Changing a nanobody against SixA, residue by residue

The target was the phosphohistidine phosphatase SixA from Alcanivoracaceae.

Target sequence: MRLYIVRHGEAESRASNDADRALTGRGRTGVAEIWQSLQRDGVQVARLVHSPYVRARQTAEVIGKYYPGVGLEACDLITPDDPVMPVIDWLADQPTLEGCVLVSHMPLVAALTGALAEGVSARIPFSVGTVACLDMEVAAVGGGRLIWTRSPG

Starting nanobody, numbered sequentially along the chain: QVQLVESGGGLVQAGGSLRLSCAASERIFRKYDMGWFRQAPGKEREFVAAIYRSGDYTDYADSVKGRFTISRDNNKNTISLQMNSLKPEDTAVYYCAAIPPDRDVDREDYYDHWGQGTQVTVSS

Predicted starting complex, target first:
């Protein structure tokens, strides 16, 4: 099962409320370039799940332009401060992980990828807009393998 | 206004241990991720360790992994750096710093607030 863990695109450095920080124009362009290429390479998306934070939702909206039949789903479990294990438990309750995209934040994207991927001992870099592809056998710690990462630029 | 204050620096023999503390204002401690940087004489300041305000995630420079432990105490609004198996190469001024959430913690230029520093000297 192919699971995609995504850090939101480049966002404004400041806002009156951090949850309201929006993507920059460069952030939107970087996400669009990656996902146009991934779609062209045959990546299939069945679900677009995103944190309720504006920058994550906007990232999912950009991705959704390349998969117009796929609706967006907000998930309160994948904000920057959320712990890994409740996310893994939530993934275990899903009927499938195939083509599931999770749009989230540091540090959660790195912690979740490291927990799910067997044999990952080094920290995986998650710059803004990075996509990590995991091949999952089971939604559990060490239940998958990191296949590739792609970052803007 | 001073918002971050380091303490616990000193002189220690190689192989020894030292614990640094950083007191933060309540506003900074609640709203920011926290980290430690160090600067040896004649060298650029380098990342040492960070702890996220969730408390579930930490990050370390390769040179200190397995020897240093960062922790936080929410009751005292402090972070600490336990430094074990100290080497002469660890001699530096150590700075506590605060970074807004969801940014790269090893990027010095993303940190908004800095302490004054505390000297750590490791003798051979």
């Amino acid at each position: 099962m192919r699971l995609y863990i995504v850090r939101h695109g480049e966002a404004e450095s400041r806002a009156s409320n951090d949850a309201d920080r929006a993507l920059t124009g460069r952030g939107r362009t970087g996400v669009a370039e990656i996902w146009q290429s991934l779609q062209r390479d045959g990546v299939q998306v069945a679900r677009l799940v995103h944190s309720p934070y504006v920058r994550a939702r906007q990232t999912a909206e950009v991705i959704g332009k390349y998969y117009p039949g796929v609706g967006l789903e907000a998930c309160d479990l994948i904000t920057p401060d959320d712990p890994v294990m409740p996310v893994i438990d939530w993934l275990a309750d899903q009927p499938t992980l195939e083509g599931c995209v999770l749009v989230s934040h540091m540090p959660l994207v790195a912690a979740l990828t490291g927990a799910l991927a067997e044999g990952v001992s080094a920290r995986i870099p998650f710059s803004v807009g990075t996509v990590a592809c995991l091949d999952m056998e089971v939604a559990a710690v060490g239940g998958g393998r990191l296949i590739w990462t792609r970052s803007p630029g | 206004q001073v918002q971050l204050v380091e303490s616990g620096g000193g002189l220690v023999q190689a192989g020894g241990s030292l614990r640094l503390s950083c007191a933060a204002s309540e506003r900074i401690f609640r709203k920011y991720d926290m980290g430690w940087f160090r600067q040896a004489p004649g060298k650029e300041r380098e990342f040492v360790a960070a702890i996220y305000r969730s408390g579930d995630y930490t990050d370390y420079a390769d040179s200190v992994k397995g020897r240093f432990t960062i922790s936080r105490d929410n009751n005292k609004n402090t972070i600490s750096l336990q430094m074990n198996s100290l080497k002469p190469e660890d001699t530096a001024v150590y700075y506590c710093a605060a970074i807004p959430p969801d940014r790269d913690v090893d990027r010095e230029d993303y940190y908004d607030h800095w302490g004054q520093g505390t000297q750590v000297t490791v003798s051979s």

All structures and binding effects here were computed, not measured.

The first design made p.Pro100Val in CDR3, where the proline had no steady hold on the target. With this change, predicted affinity fell. The model found no convincing binding arrangement, perhaps because proline's rigid ring had helped shape the loop.

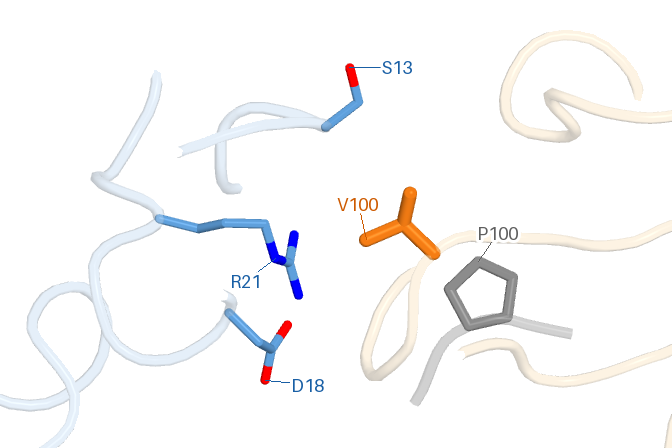
The p.Pro100Val change near target Ser13, Asp18 and Arg21, with the old side chain gray, the new one orange and target residues blue. Here and below, any dashes link polar atoms that lie close in one sampled model; only those that persist from model to model count as bonds in the text.

Next came p.Tyr57Phe in CDR2 and p.Asp104Pro in CDR3. Tyr57 had rested on target Ala110 and Arg123, and Asp104 had formed a salt bridge with target Arg7. The probable result was a large impairment. The binder could not be placed reliably. A hydroxyl and a charge had gone together, so neither could be blamed alone.

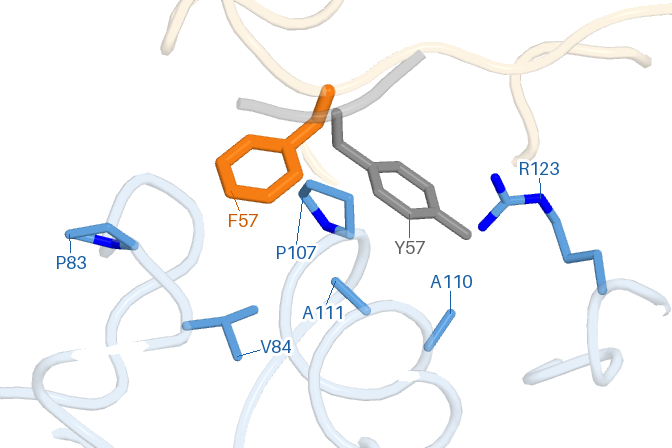
The p.Tyr57Phe change, overlaid on the earlier pose near target Pro107, Ala110 and Arg123.

The p.Arg53Glu change reversed a CDR2 charge that had paired with target Asp81. Predicted affinity was neither gained nor lost, and the starting design stayed the current lead. The glutamate made no lasting contact, suggesting that the salt bridge had contributed little.

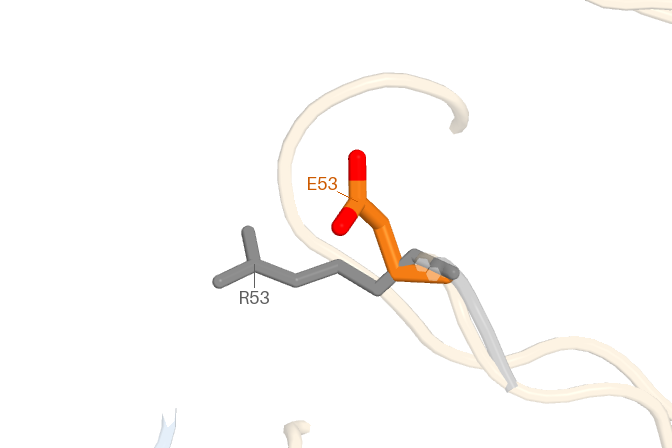
The p.Arg53Glu change, with the old binder overlaid on the new pose and no target residue close enough to draw.

The p.Asp102Ile change replaced a CDR3 aspartate that had salt bridges to target Arg7 and Arg55 and hydrogen bonds to His8, His105 and the Met106 backbone. Against the current lead, predicted binding was far worse. No credible pose emerged. This polar, positively charged pocket probably needed a carboxylate, which hydrophobic isoleucine could not imitate.

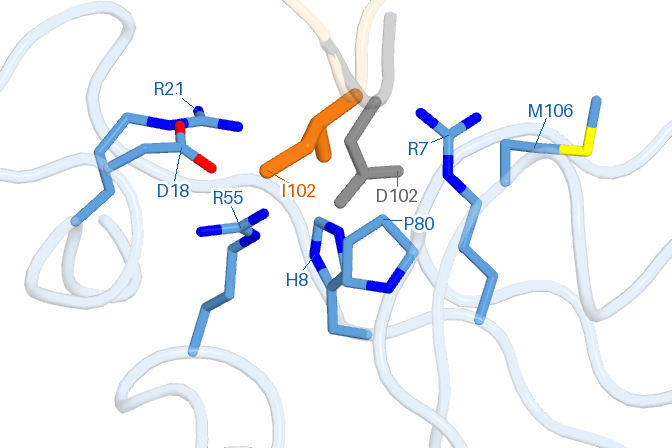
The p.Asp102Ile change, overlaid on the earlier pose near target Arg7, His8 and Arg55.

Another design combined p.Ser54Glu and p.Tyr57Asn in CDR2. Ser54 had no regular partner, while Tyr57 lay against target Ala110 and Arg123. With this pair, modelled affinity dropped. The pose was uncertain. Either an added negative charge near target Asp81 or the loss of the tyrosine's packing could have been responsible.

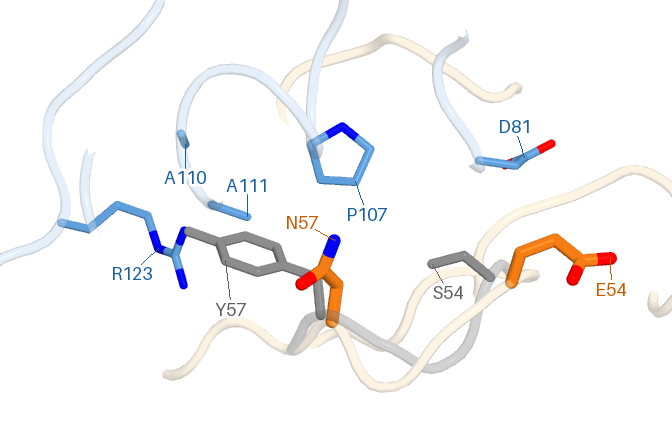
The p.Ser54Glu and p.Tyr57Asn changes, overlaid on the earlier pose near target Asp81, Ala110 and Arg123.

Then came p.Asp56Asn in CDR2 and p.Arg107Gly in CDR3, at positions with no consistent target contact. The verdict was a probable improvement, and this design became the current lead. Neither new residue engaged the target, so the contacts did not explain the gain.

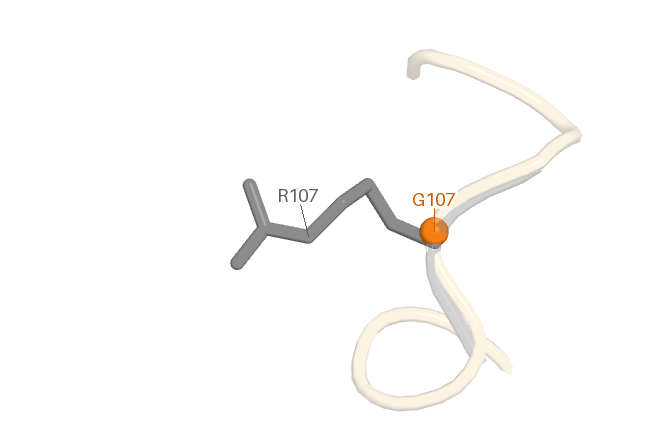
The p.Arg107Gly change, with the old binder overlaid on the new pose and no target residue close enough to draw.

On that background, p.Tyr57Asn was paired with p.Tyr110Leu in CDR3. Tyr57 had leaned on target Met106, Ala110 and Arg123, and Tyr110 on target Ser13. As a result, predicted affinity was lost. The model settled on no dependable pose. Polar asparagine may have suited the largely hydrophobic patch poorly, though it was never tested alone.

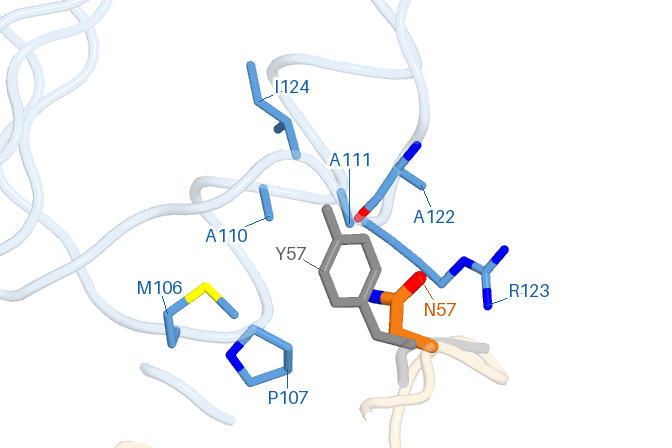
The p.Tyr57Asn change near target Met106, Ala110 and Arg123.

The p.Gly55Leu change added a side chain where CDR2 had made no steady contact. Compared with the current lead, the design was predicted to bind better, and it took over. Leu55 nestled against target Pro83, Val84, Pro107, Leu108 and Ala111. Covering that hydrophobic surface may have helped, as may replacing a flexible glycine.

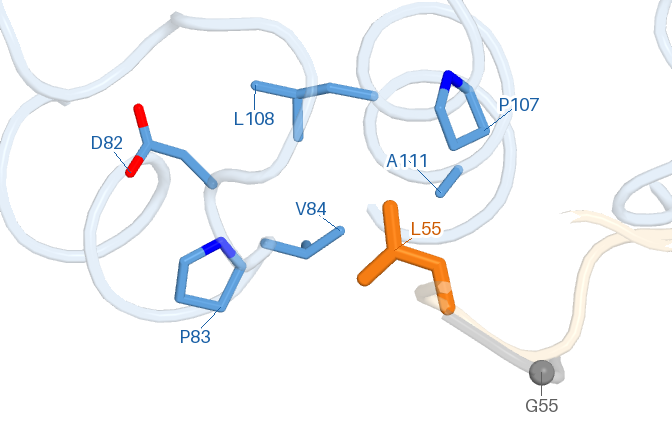
The p.Gly55Leu change, with the old binder overlaid on the new pose near target Val84, Pro107 and Leu108.

The p.Pro100Val change returned on this background, where the proline still had no stable partner. With it, computed affinity declined. Valine found no partner either. Binder Ser54 and Thr58 gained hydrogen bonds to target Asp81 and Arg123, respectively, but the Asp102 backbone lost its bond to target Arg21, and Arg103 its salt bridge to target Asp18. Proline had probably been positioning these CDR3 neighbors.

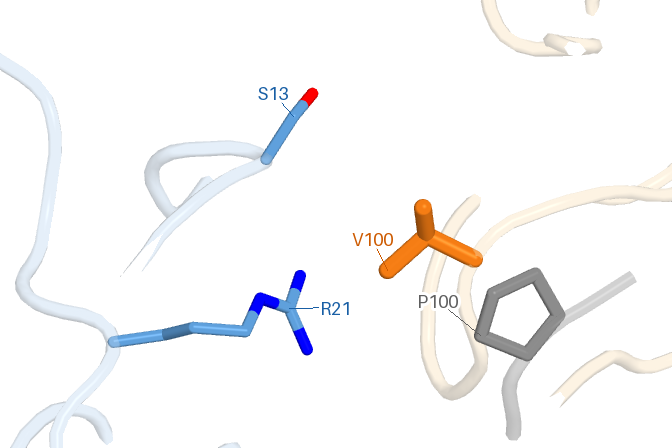
The p.Pro100Val change near target Ser13 and Arg21.

Next, p.Asp104Tyr replaced the aspartate paired with target Arg7. The prediction was a severe impairment. Tyrosine only grazed Arg7, binder Asp102 and Arg103 lost the same links to target Arg21 and Asp18, and Tyr57 slipped off target Ala111. The bulky ring may have displaced the loop.

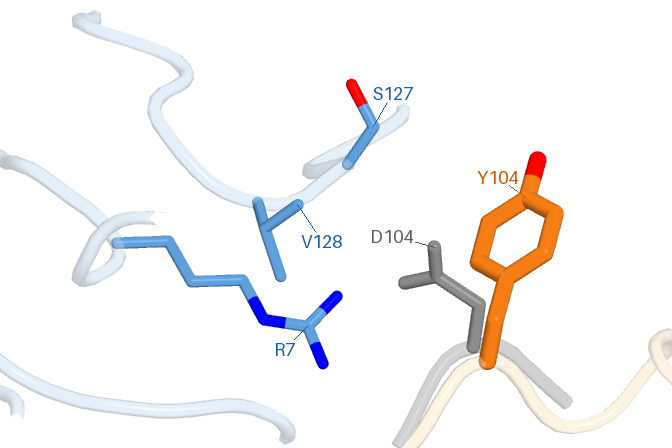
The p.Asp104Tyr change near target Arg7, Ser127 and Val128.

The following design joined p.Tyr52Trp in CDR2 with p.Pro101Arg in CDR3. Tyr52 had sat against target Met106 and Pro107, while Pro101 had brushed target Arg21. Together, the changes cost predicted affinity. Trp52 kept the same partners, Arg101 gained salt bridges to target Asp18 and Asp81 and a hydrogen bond to target Tyr53, and Ser54 bonded to Asp81. Those contacts did not explain the decline, which might have reflected a looser loop or a crowded tryptophan.

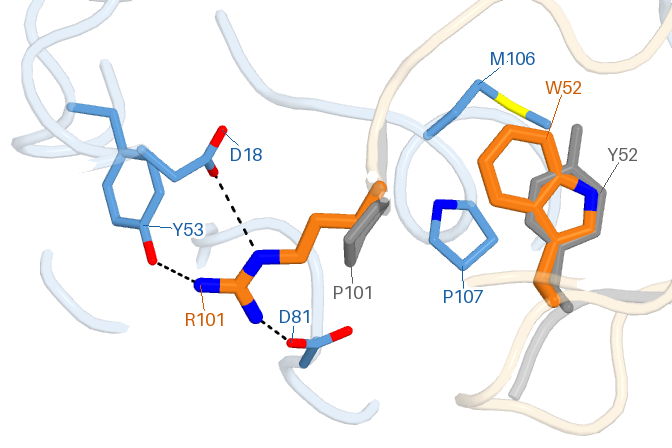
The p.Tyr52Trp and p.Pro101Arg changes near target Asp18, Tyr53, Asp81, Met106 and Pro107.

The p.Leu55Ala change trimmed the side chain covering target Pro83, Val84, Pro107, Leu108 and Ala111. Predicted binding was about equivalent to that of the current lead, which kept its leucine. Alanine only skimmed Val84, Pro107 and Ala111, while binder Asp102 gained packing on target Pro80. The earlier benefit may therefore have owed more to replacing glycine than to leucine's bulk.

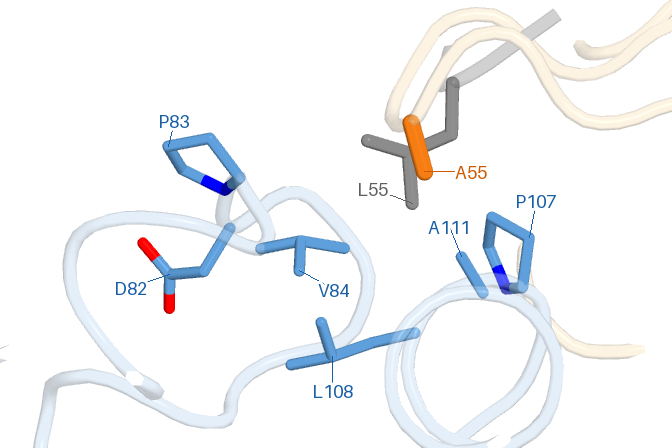
The p.Leu55Ala change near target Val84, Pro107 and Ala111.

Then p.Tyr57Val was combined with p.Asp104Pro. Tyr57 had packed against target Met106, Pro107, Ala110 and Ala111 and hydrogen-bonded to the Ala122 backbone, while Asp104 had paired with target Arg7. With these changes, predicted affinity rose, making this the current lead. Val57 rested on Pro107 and Ala111, Pro104 lightly touched target Arg7 and Val128, and Ser54 gained a hydrogen bond to target Asp81. Compact valine may have fitted the patch, and proline may have stiffened CDR3. Yet p.Asp104Pro had fared badly alongside p.Tyr57Phe on the starting design, so its effect probably depended on context.

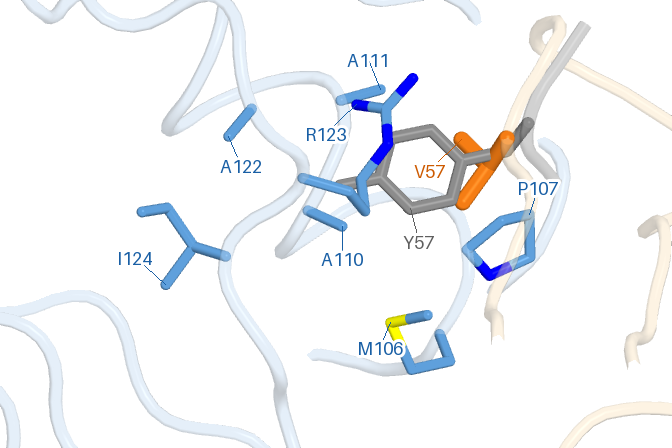
The p.Tyr57Val change near target Met106, Pro107, Ala111 and Ala122.

The p.Tyr110Met change replaced the ring lying on target Ser13. It was a probable wash and was not carried forward. Methionine lay on Ser13 too, suggesting that this contact did not require an aromatic ring.

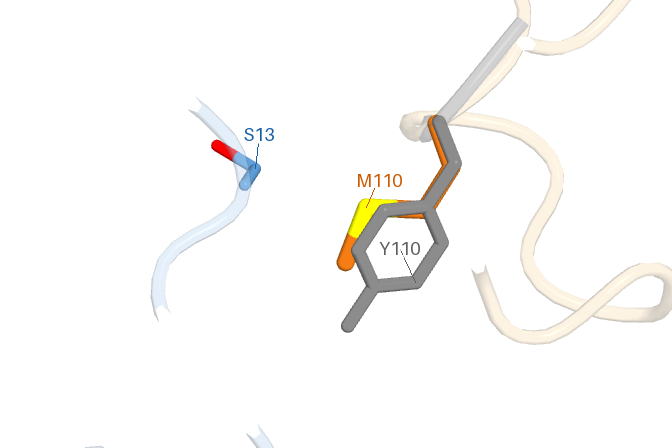
The p.Tyr110Met change beside target Ser13.

Another design paired p.Asn56Ser with p.Val57Pro. Asn56 had no persistent contact, while Val57 sat on target Pro107 and Ala111. As a result, much predicted affinity was lost. No trustworthy pose remained. Proline may have distorted the CDR2 backbone, though the serine's share was unknown.

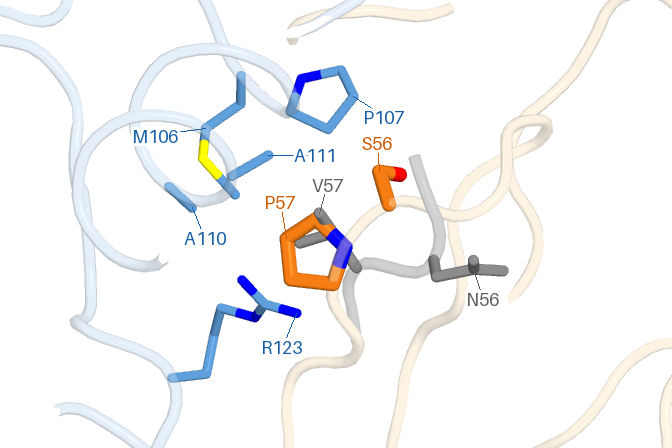
The p.Asn56Ser and p.Val57Pro changes, overlaid on the earlier pose near target Pro107 and Ala111.

The best design overall carried p.Gly55Leu, p.Asp56Asn, p.Tyr57Val, p.Asp104Pro and p.Arg107Gly. It was predicted to bind far better than the start, with a confidently modelled interface.

Final sequence: QVQLVESGGGLVQAGGSLRLSCAASERIFRKYDMGWFRQAPGKEREFVAAIYRSLNVTDYADSVKGRFTISRDNNKNTISLQMNSLKPEDTAVYYCAAIPPDRPVDGEDYYDHWGQGTQVTVSS

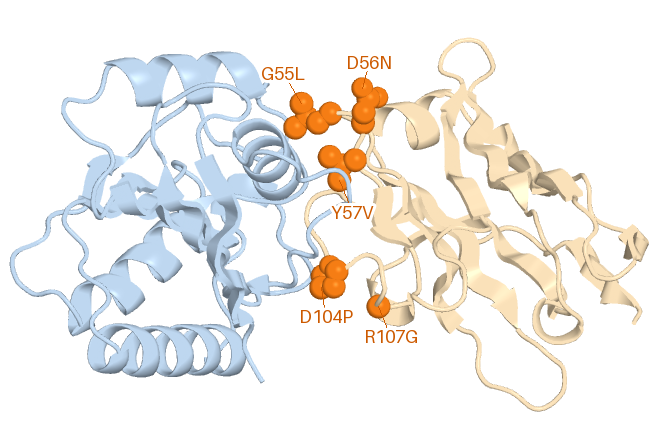
The whole final complex, with the target pale blue, the binder pale orange and side chains that differ from the start as orange spheres.

Against SixA, the predictions favored a CDR3 anchored by Asp102, its carboxylate in the pocket of target Arg7, His8, Arg55 and His105. Beside it, binder Arg103 reached target Ser13 and Asp18, although it was never varied. Proline was preferred at position 100, and tyrosine or methionine served at 110. In CDR2, the predictions favored covering the hydrophobic patch around target Met106, Pro107, Leu108 and Ala111 with Tyr52, leucine or alanine at 55, and valine at 57, the last tested only alongside Pro104. Binder Ser54 added a hydrogen bond to target Asp81, whereas the salt bridge from Arg53 appeared dispensable.

The predictions argued against a hydrophobic replacement for Asp102, a bulky ring at 104 and valine at 100. Less certainly, since these came in pairs, they also disfavored asparagine, phenylalanine or proline at 57, glutamate at 54, and tryptophan at 52 with arginine at 101.